The target was phosphatidylglycerophosphatase and protein-tyrosine phosphatase 1 from Psyllidae, possibly a single domain of it.

Target sequence: MNFHDVWSKIGFLPSLLYVFLADRTGIENFYTRIDKNVILGALPSNSVLEKITTEENVKGVISVVRDWELKLFNVNFTEWEGRGVAHLQLDTIEFEAPSLYAIEKGLEFIQKVAQSGGVTYIHCKAGRSRSATLTACYLIKNYNMNPDDAVKYITYKRKQIRITKTEKAQIDQCYNIYGSADGSTRAPVQVNDDI

Starting nanobody (VHH), numbered sequentially along the chain: QVQLQESGGGLVQPGGSLRLSCAASGSLLAFAEVGWYRQAPGKQRELVAAIKVGGSTNYADSVKGRFTISRDNAKNTVYLQMNSLKPEDTAVYYCTAQPLESDDRYWGQGTQVTVSS

Predicted complex (target, then binder):
């Protein structure tokens, strides 16, 4: 068992309580709209899921967490899938980067949900690190941002963001794969409105 | 709340140049789609130029080669450099912005550009 994985189990419930209290006091937002297709946030309760599916048009959820993290809170994603909310789990240790394969699956999921007219909610425990890594890769692919600008934008929108060294390295790899060395050759970004 | 303020309009002779500025508060224009529209008296508002988040630009055919849109991230300002101005460029010019996270499009109050002898 990884040291980070063991430590995250010990502090899991206190960390969730902090995230909840920080949102209620206005210190940190529970979730943040990134663009028309993506919301970045903390591990959602059933009440948060009701809110984002009704108010934010969320039709897909990506969980960038370990299996045990999902099982500890009383959220049954199978029931939500029955209600038309797709779910993708990307098994990722806290403070580690999601694999390039996991990132690829996440980006495909976001595109499929967007093509159906829905919004994807991307989360980890606190919406600061693992899920922000995937979100940065999304911005790189969808808007041809460089890695520094992608992280800067997410941090501008969500000040609590904390990208580790290994996560930054993975974001750089996303740029090598999905970014254009020449921005003029990048595939067109989907934009809902004229200029 | 996003607010846009245009400046740089005025009276200029045909063949002259002006640079319009659009300064923003409440949002970073680097992470917004920004455009310039114009409306002459009795005409519909029309797109003049736009710059997307990734930096790609788009121009109306009537201004291609004469107008250049650009962005200064340090000043949170977008510019429209207008060269070789013609009387038909006379209009109220409006800055617009749509931040990535918003369905809302924001508009400035407009700045008058008049090209006349």
């Amino acid at each position: 068992m990884n040291f980070h994985d063991v430590w995250s189990k010990i502090g899991f419930l206190p960390s969730l309580l902090y995230v909840f209290l920080a949102d209620r006091t206005g210190i940190e937002n529970f979730y943040t709209r990134i663009d028309k297709n993506v919301i970045l946030g903390a591990l959602p309760s059933n009440s948060v899921l009701e809110k984002i599916t009704t108010e934010e048009n969320v039709k897909g959820v990506i969980s960038v967490v370990r299996d045990w993290e999902l099982k500890l809170f009383n959220v049954n994603f199978t029931e939500w899938e029955g209600r038309g909310v797709a779910h993708l789990q990307l098994d990722t240790i806290e403070f580690e980067a999601p694999s390039l394969y996991a990132i690829e699956k996440g980006l495909e999921f976001i595109q499929k949900v967007a093509q159906s007219g829905g919004v994807t909610y991307i989360h980890c425990k606190a919406g600061r690190s693992r899920s922000a890594t995937l979100t940065a890769c999304y911005l790189i692919k969808n808007y041809n941002m460089n890695p520094d600008d992608a992280v800067k934008y997410i941090t501008y929108k969500r000040k609590q963001i904390r990208i580790t060294k290994t996560e930054k390295a993975q974001i750089d790899q996303c740029y090598n794969i999905y970014g254009s060395a020449d921005g003029s050759t990048r595939a067109p970004v989907q934009v809902n409105d004229d200029i | 709340q996003v607010q846009l303020q245009e400046s740089g309009g005025g009276l200029v002779q045909p063949g002259g140049s002006l640079r319009l500025s659009c300064a923003a508060s409440g949002s970073l224009l680097a992470f917004a789609e920004v455009g310039w529209y114009r409306q002459a008296p009795g005409k519909q508002r029309e797109l003049v130029a736009a710059i997307k988040v990734g930096g790609s630009t788009n121009y109306a055919d009537s201004v291609k080669g004469r107008f250049t849109i650009s962005r200064d991230n340090a000043k949170n300002t977008v510019y429209l450099q207008m060269n070789s101005l013609k009387p038909e460029d006379t209009a109220v010019y409006y800055c617009t912005a749509q931040p990535l996270e918003s369905d809302d499009r924001y508009w400035g109050q407009g700045t008058q550009v008049t090209v006349s002898s």

Every structure and binding outcome here is a prediction from a modelled interface, not a measurement.

Introduced into CDR3 in the first round, L100M and E101D gave a predicted affinity that was improved. M100 kept the leucine's contacts with target Y143 and Y153 and also reached M145. The shorter D101 gave up a hydrogen bond to target Y153 but retained the salt bridge to K157. The pose shifted, bringing binder V53 against target Y143. Neither mutation could be credited alone, and both were carried forward in the new incumbent.

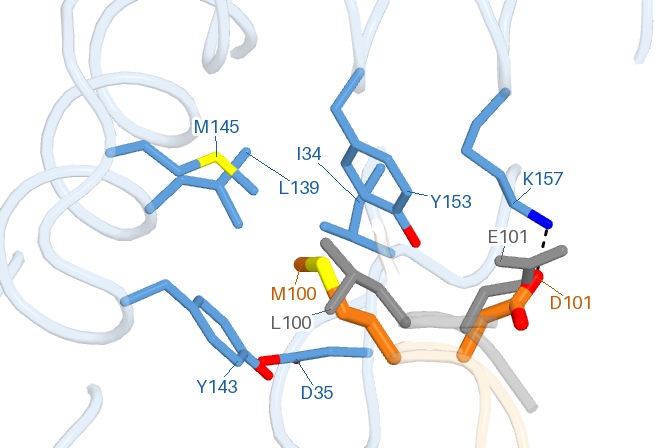
L100M and E101D near target Y143, M145, Y153 and K157, with old side chains gray, new ones orange and target residues blue. Only one of the repeated predictions is pictured each time, with dashes for its possible hydrogen bonds; some don't hold up in repeat predictions, and the text doesn't count them.

With L28Y and F31M in CDR1, plus D101S, the binder was predicted to bind much less avidly. In the incumbent, L28 lay against target Y156, F31 against M145 and Y153, and D101 paired with K157. The variant could not be placed reliably, so its contacts were unknown. Serine cannot form a salt bridge, which was one plausible cause.

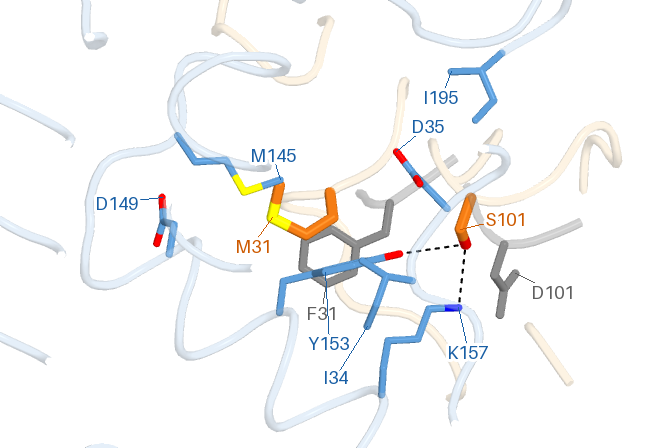
F31M and D101S with target M145, Y153 and K157.

The D101E, D104N variant was expected to bind far less strongly. E101 still paired with target K157 and also touched R33, while CDR3 position 104 had no stable contact as either residue. The binder moved, and its V53 left target M145. Keeping the salt bridge was evidently not enough to protect the predicted affinity.

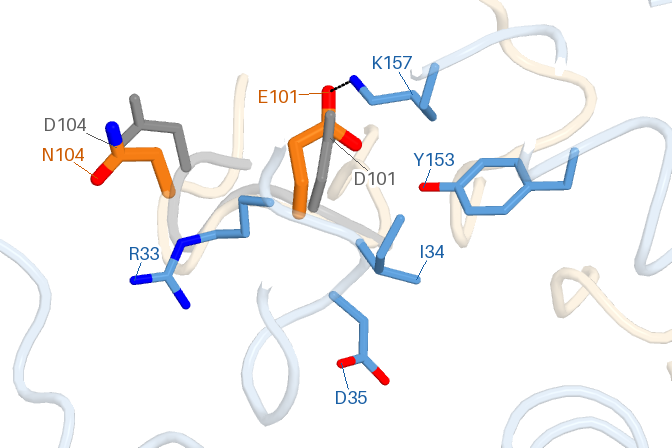
D101E and D104N with target R33, Y153 and K157.

Introduced together, F31Y, G54L and D101E gave a modelled affinity that was badly compromised. Y31 kept target Y153 but exchanged M145 for Y156 and I195. In CDR2, L54 rested on target Y143 and N144, which glycine had only grazed, and E101 again reached R33 alongside K157. Binder V53 once more lost target M145 as the pose changed, so the added bulk may have displaced useful packing.

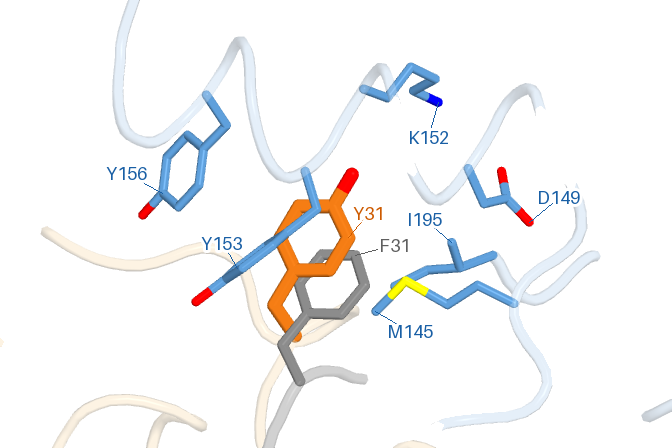
F31Y among target M145, Y153, Y156 and I195.

With L28Y, F31L and D101W, the binder was expected to bind far less avidly. No dependable pose emerged. The mutations altered the CDR1 residues lying on target Y156, M145 and Y153, and put a large neutral ring where an acid had met K157. Any of these could have been responsible.

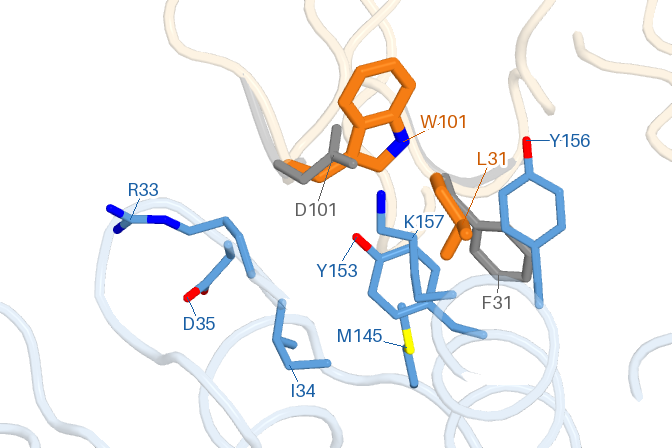
F31L and D101W laid onto the incumbent's pose, with target M145, Y153, Y156 and K157.

The F31Y, D101Y variant was predicted to bind much less strongly, and its position on the target was also unresolved. Y31 had been compatible with a defined pose when position 101 was glutamate. That pointed, without proof, to the loss of the acid facing target K157.

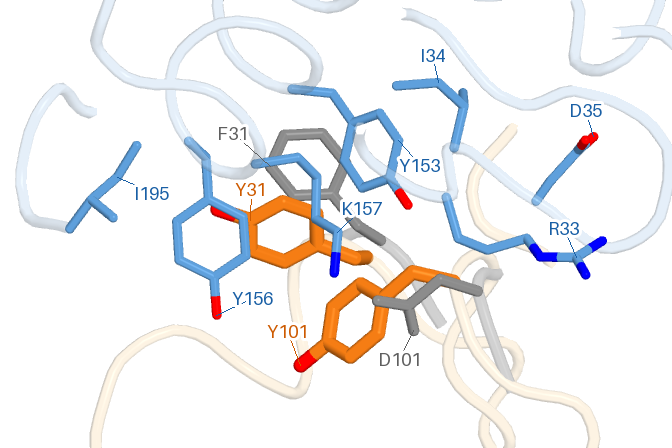
F31Y and D101Y laid onto the incumbent's pose, with target Y153, Y156 and K157.

Introduced into the incumbent, S27N and D101E gave a predicted affinity that was compromised. N27 in CDR1 settled on target Y156, which serine had only brushed, and E101 held K157 while touching D35. In the shifted pose, target K36 gained a backbone hydrogen bond with binder M100 and a salt bridge with D103. However, binder L28 left target Y156 and F31 left M145. The new polar contacts apparently did not make up for the lost hydrophobic ones.

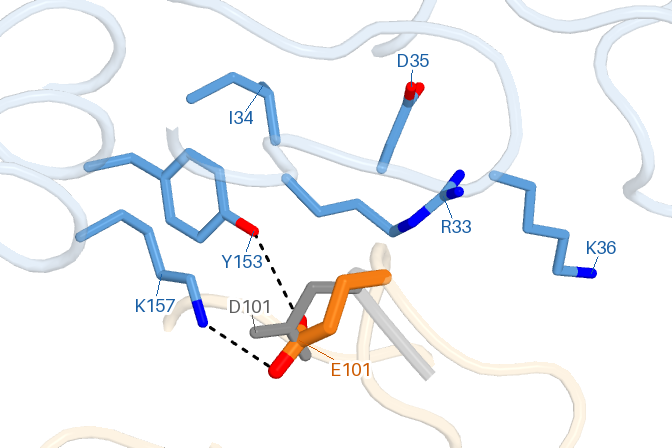
D101E with target D35, K36 and K157.

With S27T, G54Y and D103E, the binder was computed to bind much less avidly. T27 and E103 stayed at the margins of target Y156 and K36, like the residues they replaced. Y54 lay against target M145 and D149 and hydrogen-bonded to the latter, while binder V53 lost M145 as the pose moved. A large residue at 54 had again coincided with its neighbor being dislodged, this time with D101 intact.

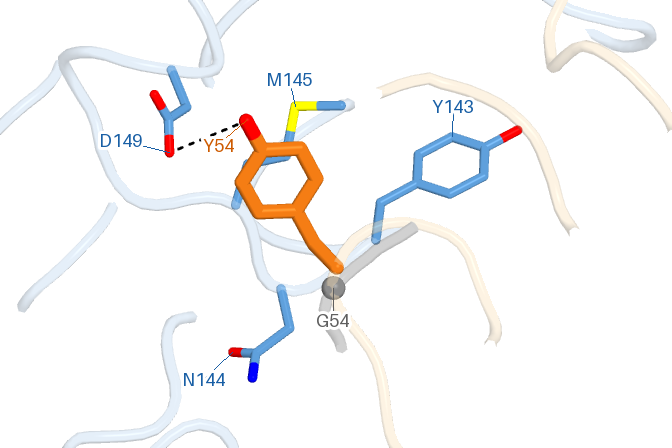
G54Y with target Y143, N144, M145 and D149, the old binder laid onto the new pose.

The A32E, P99A, R105T variant was predicted to bind more strongly. E32 in CDR1 lay against target Y143, where alanine had made no lasting contact. CDR3 positions 99 and 105 had no steady partner before or after, though removing a proline can change a loop's shape.

The larger change was a rearrangement of the CDR1 contacts. Binder L28 and F31 let go, S27 took over target Y156, and L29 moved onto D149 and Y153. Leucine plausibly suited this helical surface, where a tyrosine ring offers nonpolar packing. No mutation was tested alone, and all three entered the incumbent.

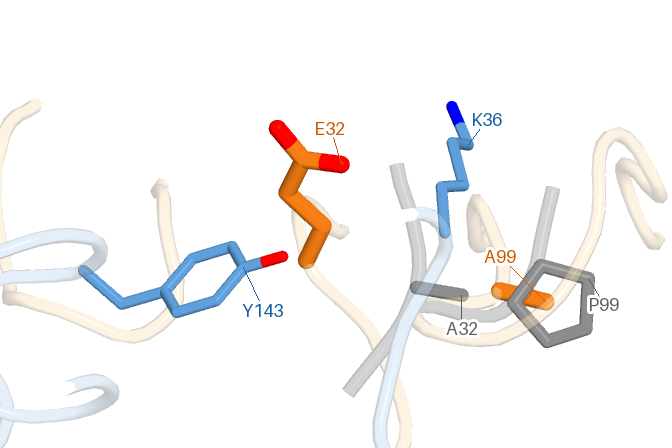
A32E and P99A with target K36 and Y143.

Introduced next, V34T and Q98E gave a computed affinity that was roughly conserved. CDR1 position 34 had no stable contact either way, and CDR3 position 98 lost only a glancing one with target K36. The new acid did not pair with that lysine. The pose shifted, but these peripheral changes seemed to matter little, and the incumbent stayed.

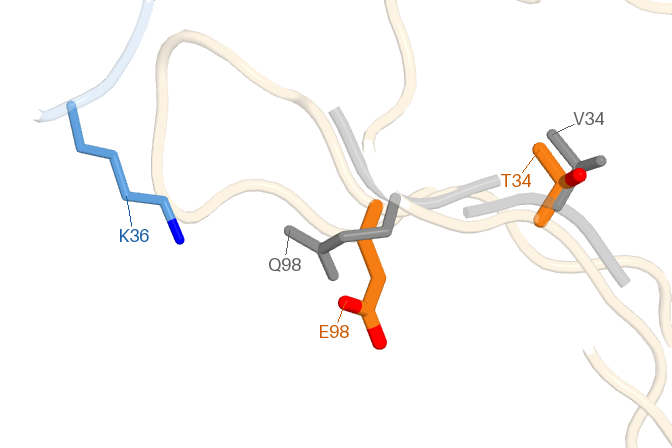
Q98E and V34T with target K36.

With G55Q and M100L, the binder was predicted to bind more avidly. Q55 in CDR2 had no steady partner, whereas glycine had skimmed target S184 and T185. The restored L100 kept target Y143 and Y153 and exchanged M145 for D35, and binder D101 lost a contact with target R33 as the pose adjusted. These contacts did not clearly explain the gain, although the return to leucine suggested that methionine had not been essential to the first round's improvement. Both mutations were carried forward.

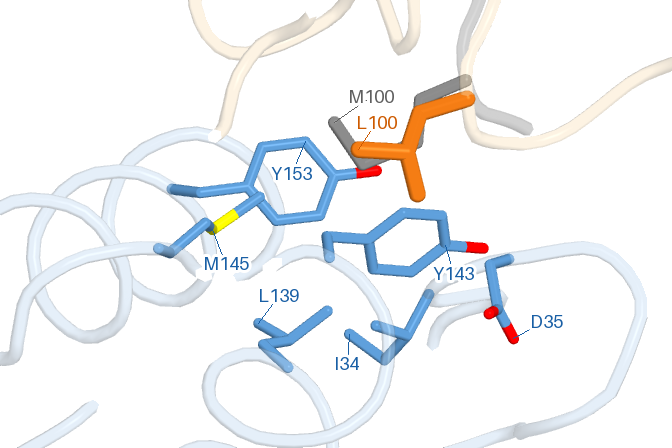
M100L among target D35, Y143, M145 and Y153.

The G54Y, D101V variant was expected to bind far less strongly. In the incumbent, G54 now made a backbone-to-backbone hydrogen bond with target Y143, and D101 still paired with K157. Tyrosine could have crowded the close backbone approach, and valine removed the charge. The variant had no trustworthy pose in which to check either explanation.

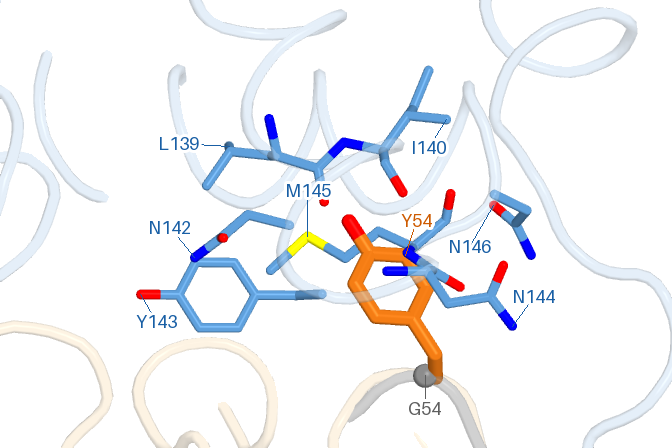
G54Y laid onto the incumbent's pose, with target Y143, N144 and M145.

Introduced into CDR1, S27W and E32Y gave a predicted affinity that was severely compromised. S27 had rested on target Y156 and E32 on Y143, but both new rings merely skimmed Y156. Binder L29 lost target D149, K152 and Y153, while L28 returned to Y156 and F31 met K152 and Y153. The loop had slipped toward its earlier arrangement, which appeared to be the less favorable one.

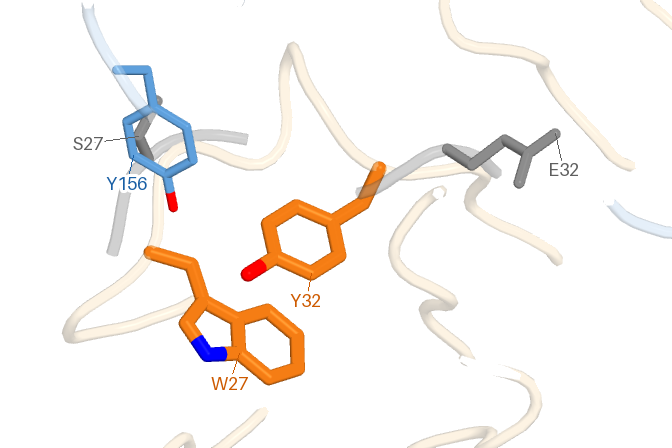
E32Y and S27W with target Y156, the old binder laid onto the new pose.

With L29W and Y59N, the binder was expected to bind much less avidly. The model found no convincing placement. L29 had been seated among target D149, K152 and Y153, whereas Y59 in CDR2 had only brushed R186. An oversized tryptophan was therefore the likelier cause, though a structural role for Y59 could not be excluded.

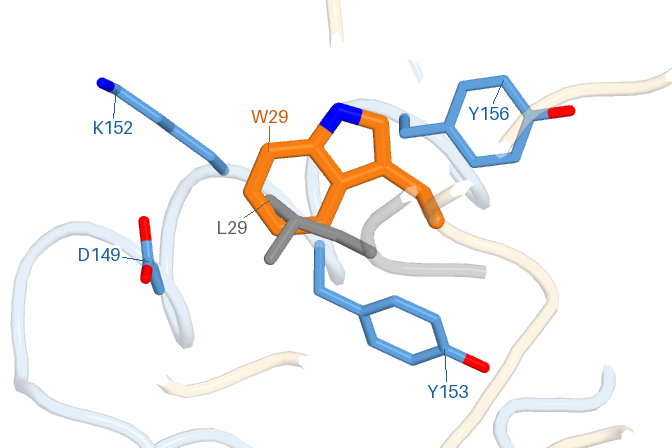
L29W with target D149, K152, Y153 and Y156.

The L29V, V53A, D101E variant was computed to bind much less strongly. V29 kept target K152 and Y153 but no longer reached D149, and A53 kept M145 but lost Y143. E101 preserved the K157 salt bridge and touched R33, while the altered pose brought binder A30 onto target Y156. Trimming two hydrophobic side chains likely loosened the fit, but the longer acid may also have contributed.

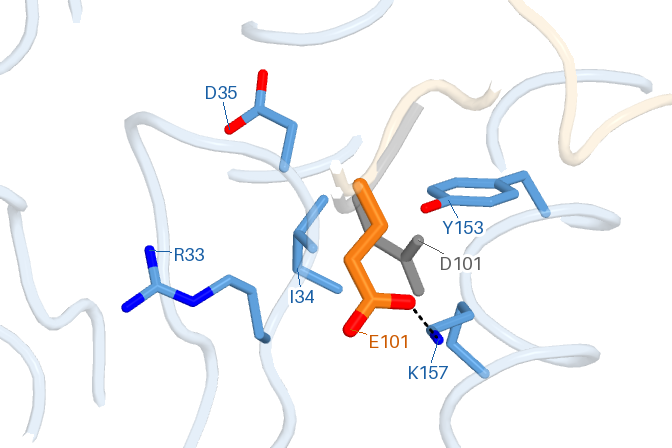
D101E with target R33, Y153 and K157.

Introduced as a pair, G54A and D101E gave a modelled affinity that was compromised. A54 touched target N144 in place of glycine's backbone hydrogen bond to Y143, and E101 kept K157. The pose moved, adding backbone hydrogen bonds from binder S27 to target Y156 and from binder L100 to target K36, but separating V53 from target Y143 and L100 from target D35. Even a methyl group at 54 may have been too much, although glutamate at 101 again confounded the comparison.

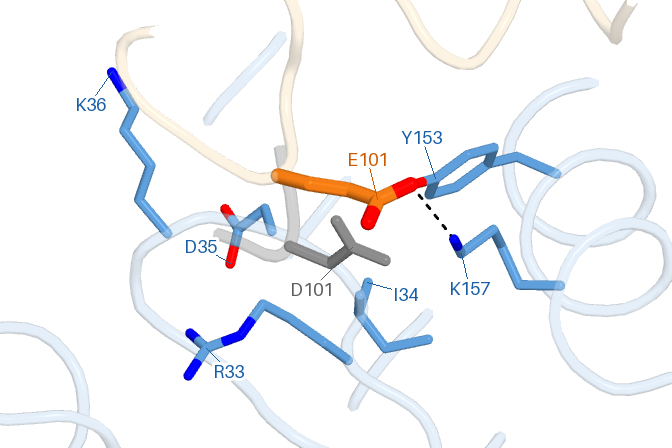
D101E with target D35, K36, Y153 and K157.

With V53D and S56R in CDR2, the binder was predicted to bind far less avidly. Its pose could not be established. V53 had sat against target Y143 and M145, while S56 had only grazed G183. Placing a carboxylate on that largely nonpolar patch would be costly and seemed the more likely problem, though the arginine was not tested separately.

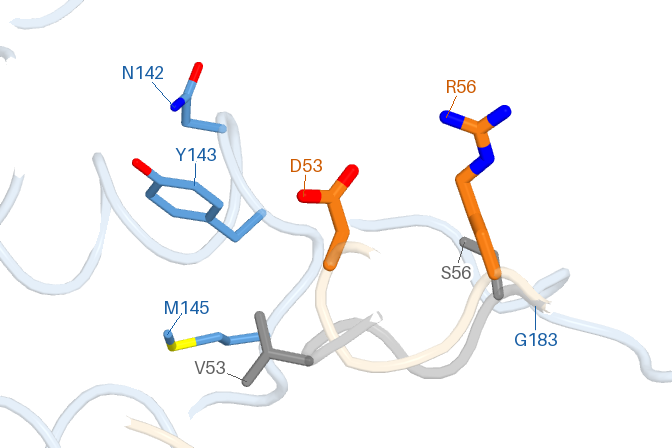
V53D and S56R laid onto the incumbent's pose, with target Y143, M145 and G183.

The E32A, Q55G variant was expected to bind far less strongly. A32 lost the contact with target Y143, and position 55 had no steady partner either way. Binder L29 came away from target D149, K152 and Y153, and F31 moved onto K152, Y153 and Y156. Both replacements of E32 had thus coincided with L29 disengaging, whereas an earlier incumbent had held L29 in place with G55. This suggested that E32 supported the favorable CDR1 arrangement.

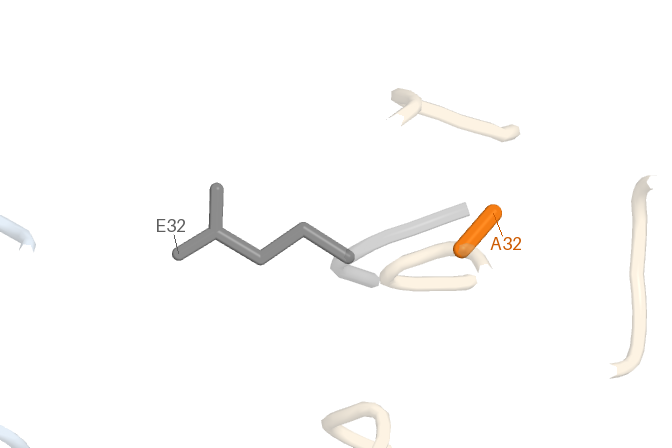
E32A, with the old binder laid onto the new pose and no target residue near enough to be drawn.

The best design overall was the incumbent established by G55Q and M100L. It differed from the start by A32E, G55Q, P99A, E101D and R105T, and its predicted binding was far better, with a confidently modelled interface.

Final sequence: QVQLQESGGGLVQPGGSLRLSCAASGSLLAFEEVGWYRQAPGKQRELVAAIKVGQSTNYADSVKGRFTISRDNAKNTVYLQMNSLKPEDTAVYYCTAQALDSDDTYWGQGTQVTVSS

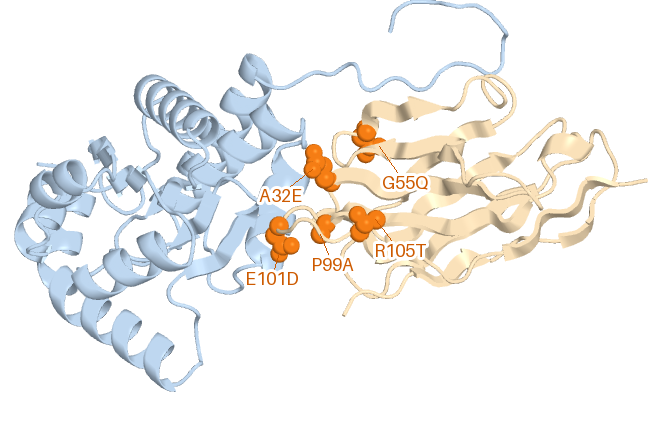
The final complex, with the target pale blue, the binder pale orange and side chains that differ from the start shown as orange spheres.

The predictions favored a binder that covered the target's helical surface around Y143, D149, K152, Y153 and Y156, together with loop residue M145, and placed an acid opposite K157. In CDR1 this meant a small serine at 27 on target Y156, leucine at 29 on D149, K152 and Y153, and glutamate at 32 on Y143. In CDR2 it meant valine at 53 on target Y143 and M145, with glycine at 54 allowing a backbone hydrogen bond to Y143. In CDR3 it meant leucine or methionine at 100 against target Y143 and Y153, and aspartate at 101. Framework N73 also hydrogen-bonded to target D149 and framework K64 touched target R186, but neither was varied.

The predictions disfavored neutral residues at 101, which always came with an unresolved pose, and glutamate there, which kept the salt bridge yet accompanied weaker modelled binding each time it was reintroduced. They also argued against any of the side chains tried at 54, a smaller or charged residue at 53, resizing L29, and replacing E32. Because every round combined mutations, these preferences remained inferences. Across them, preserving the fit of L29, V53 and D101 appeared to matter more than adding bulk or extra polar contacts.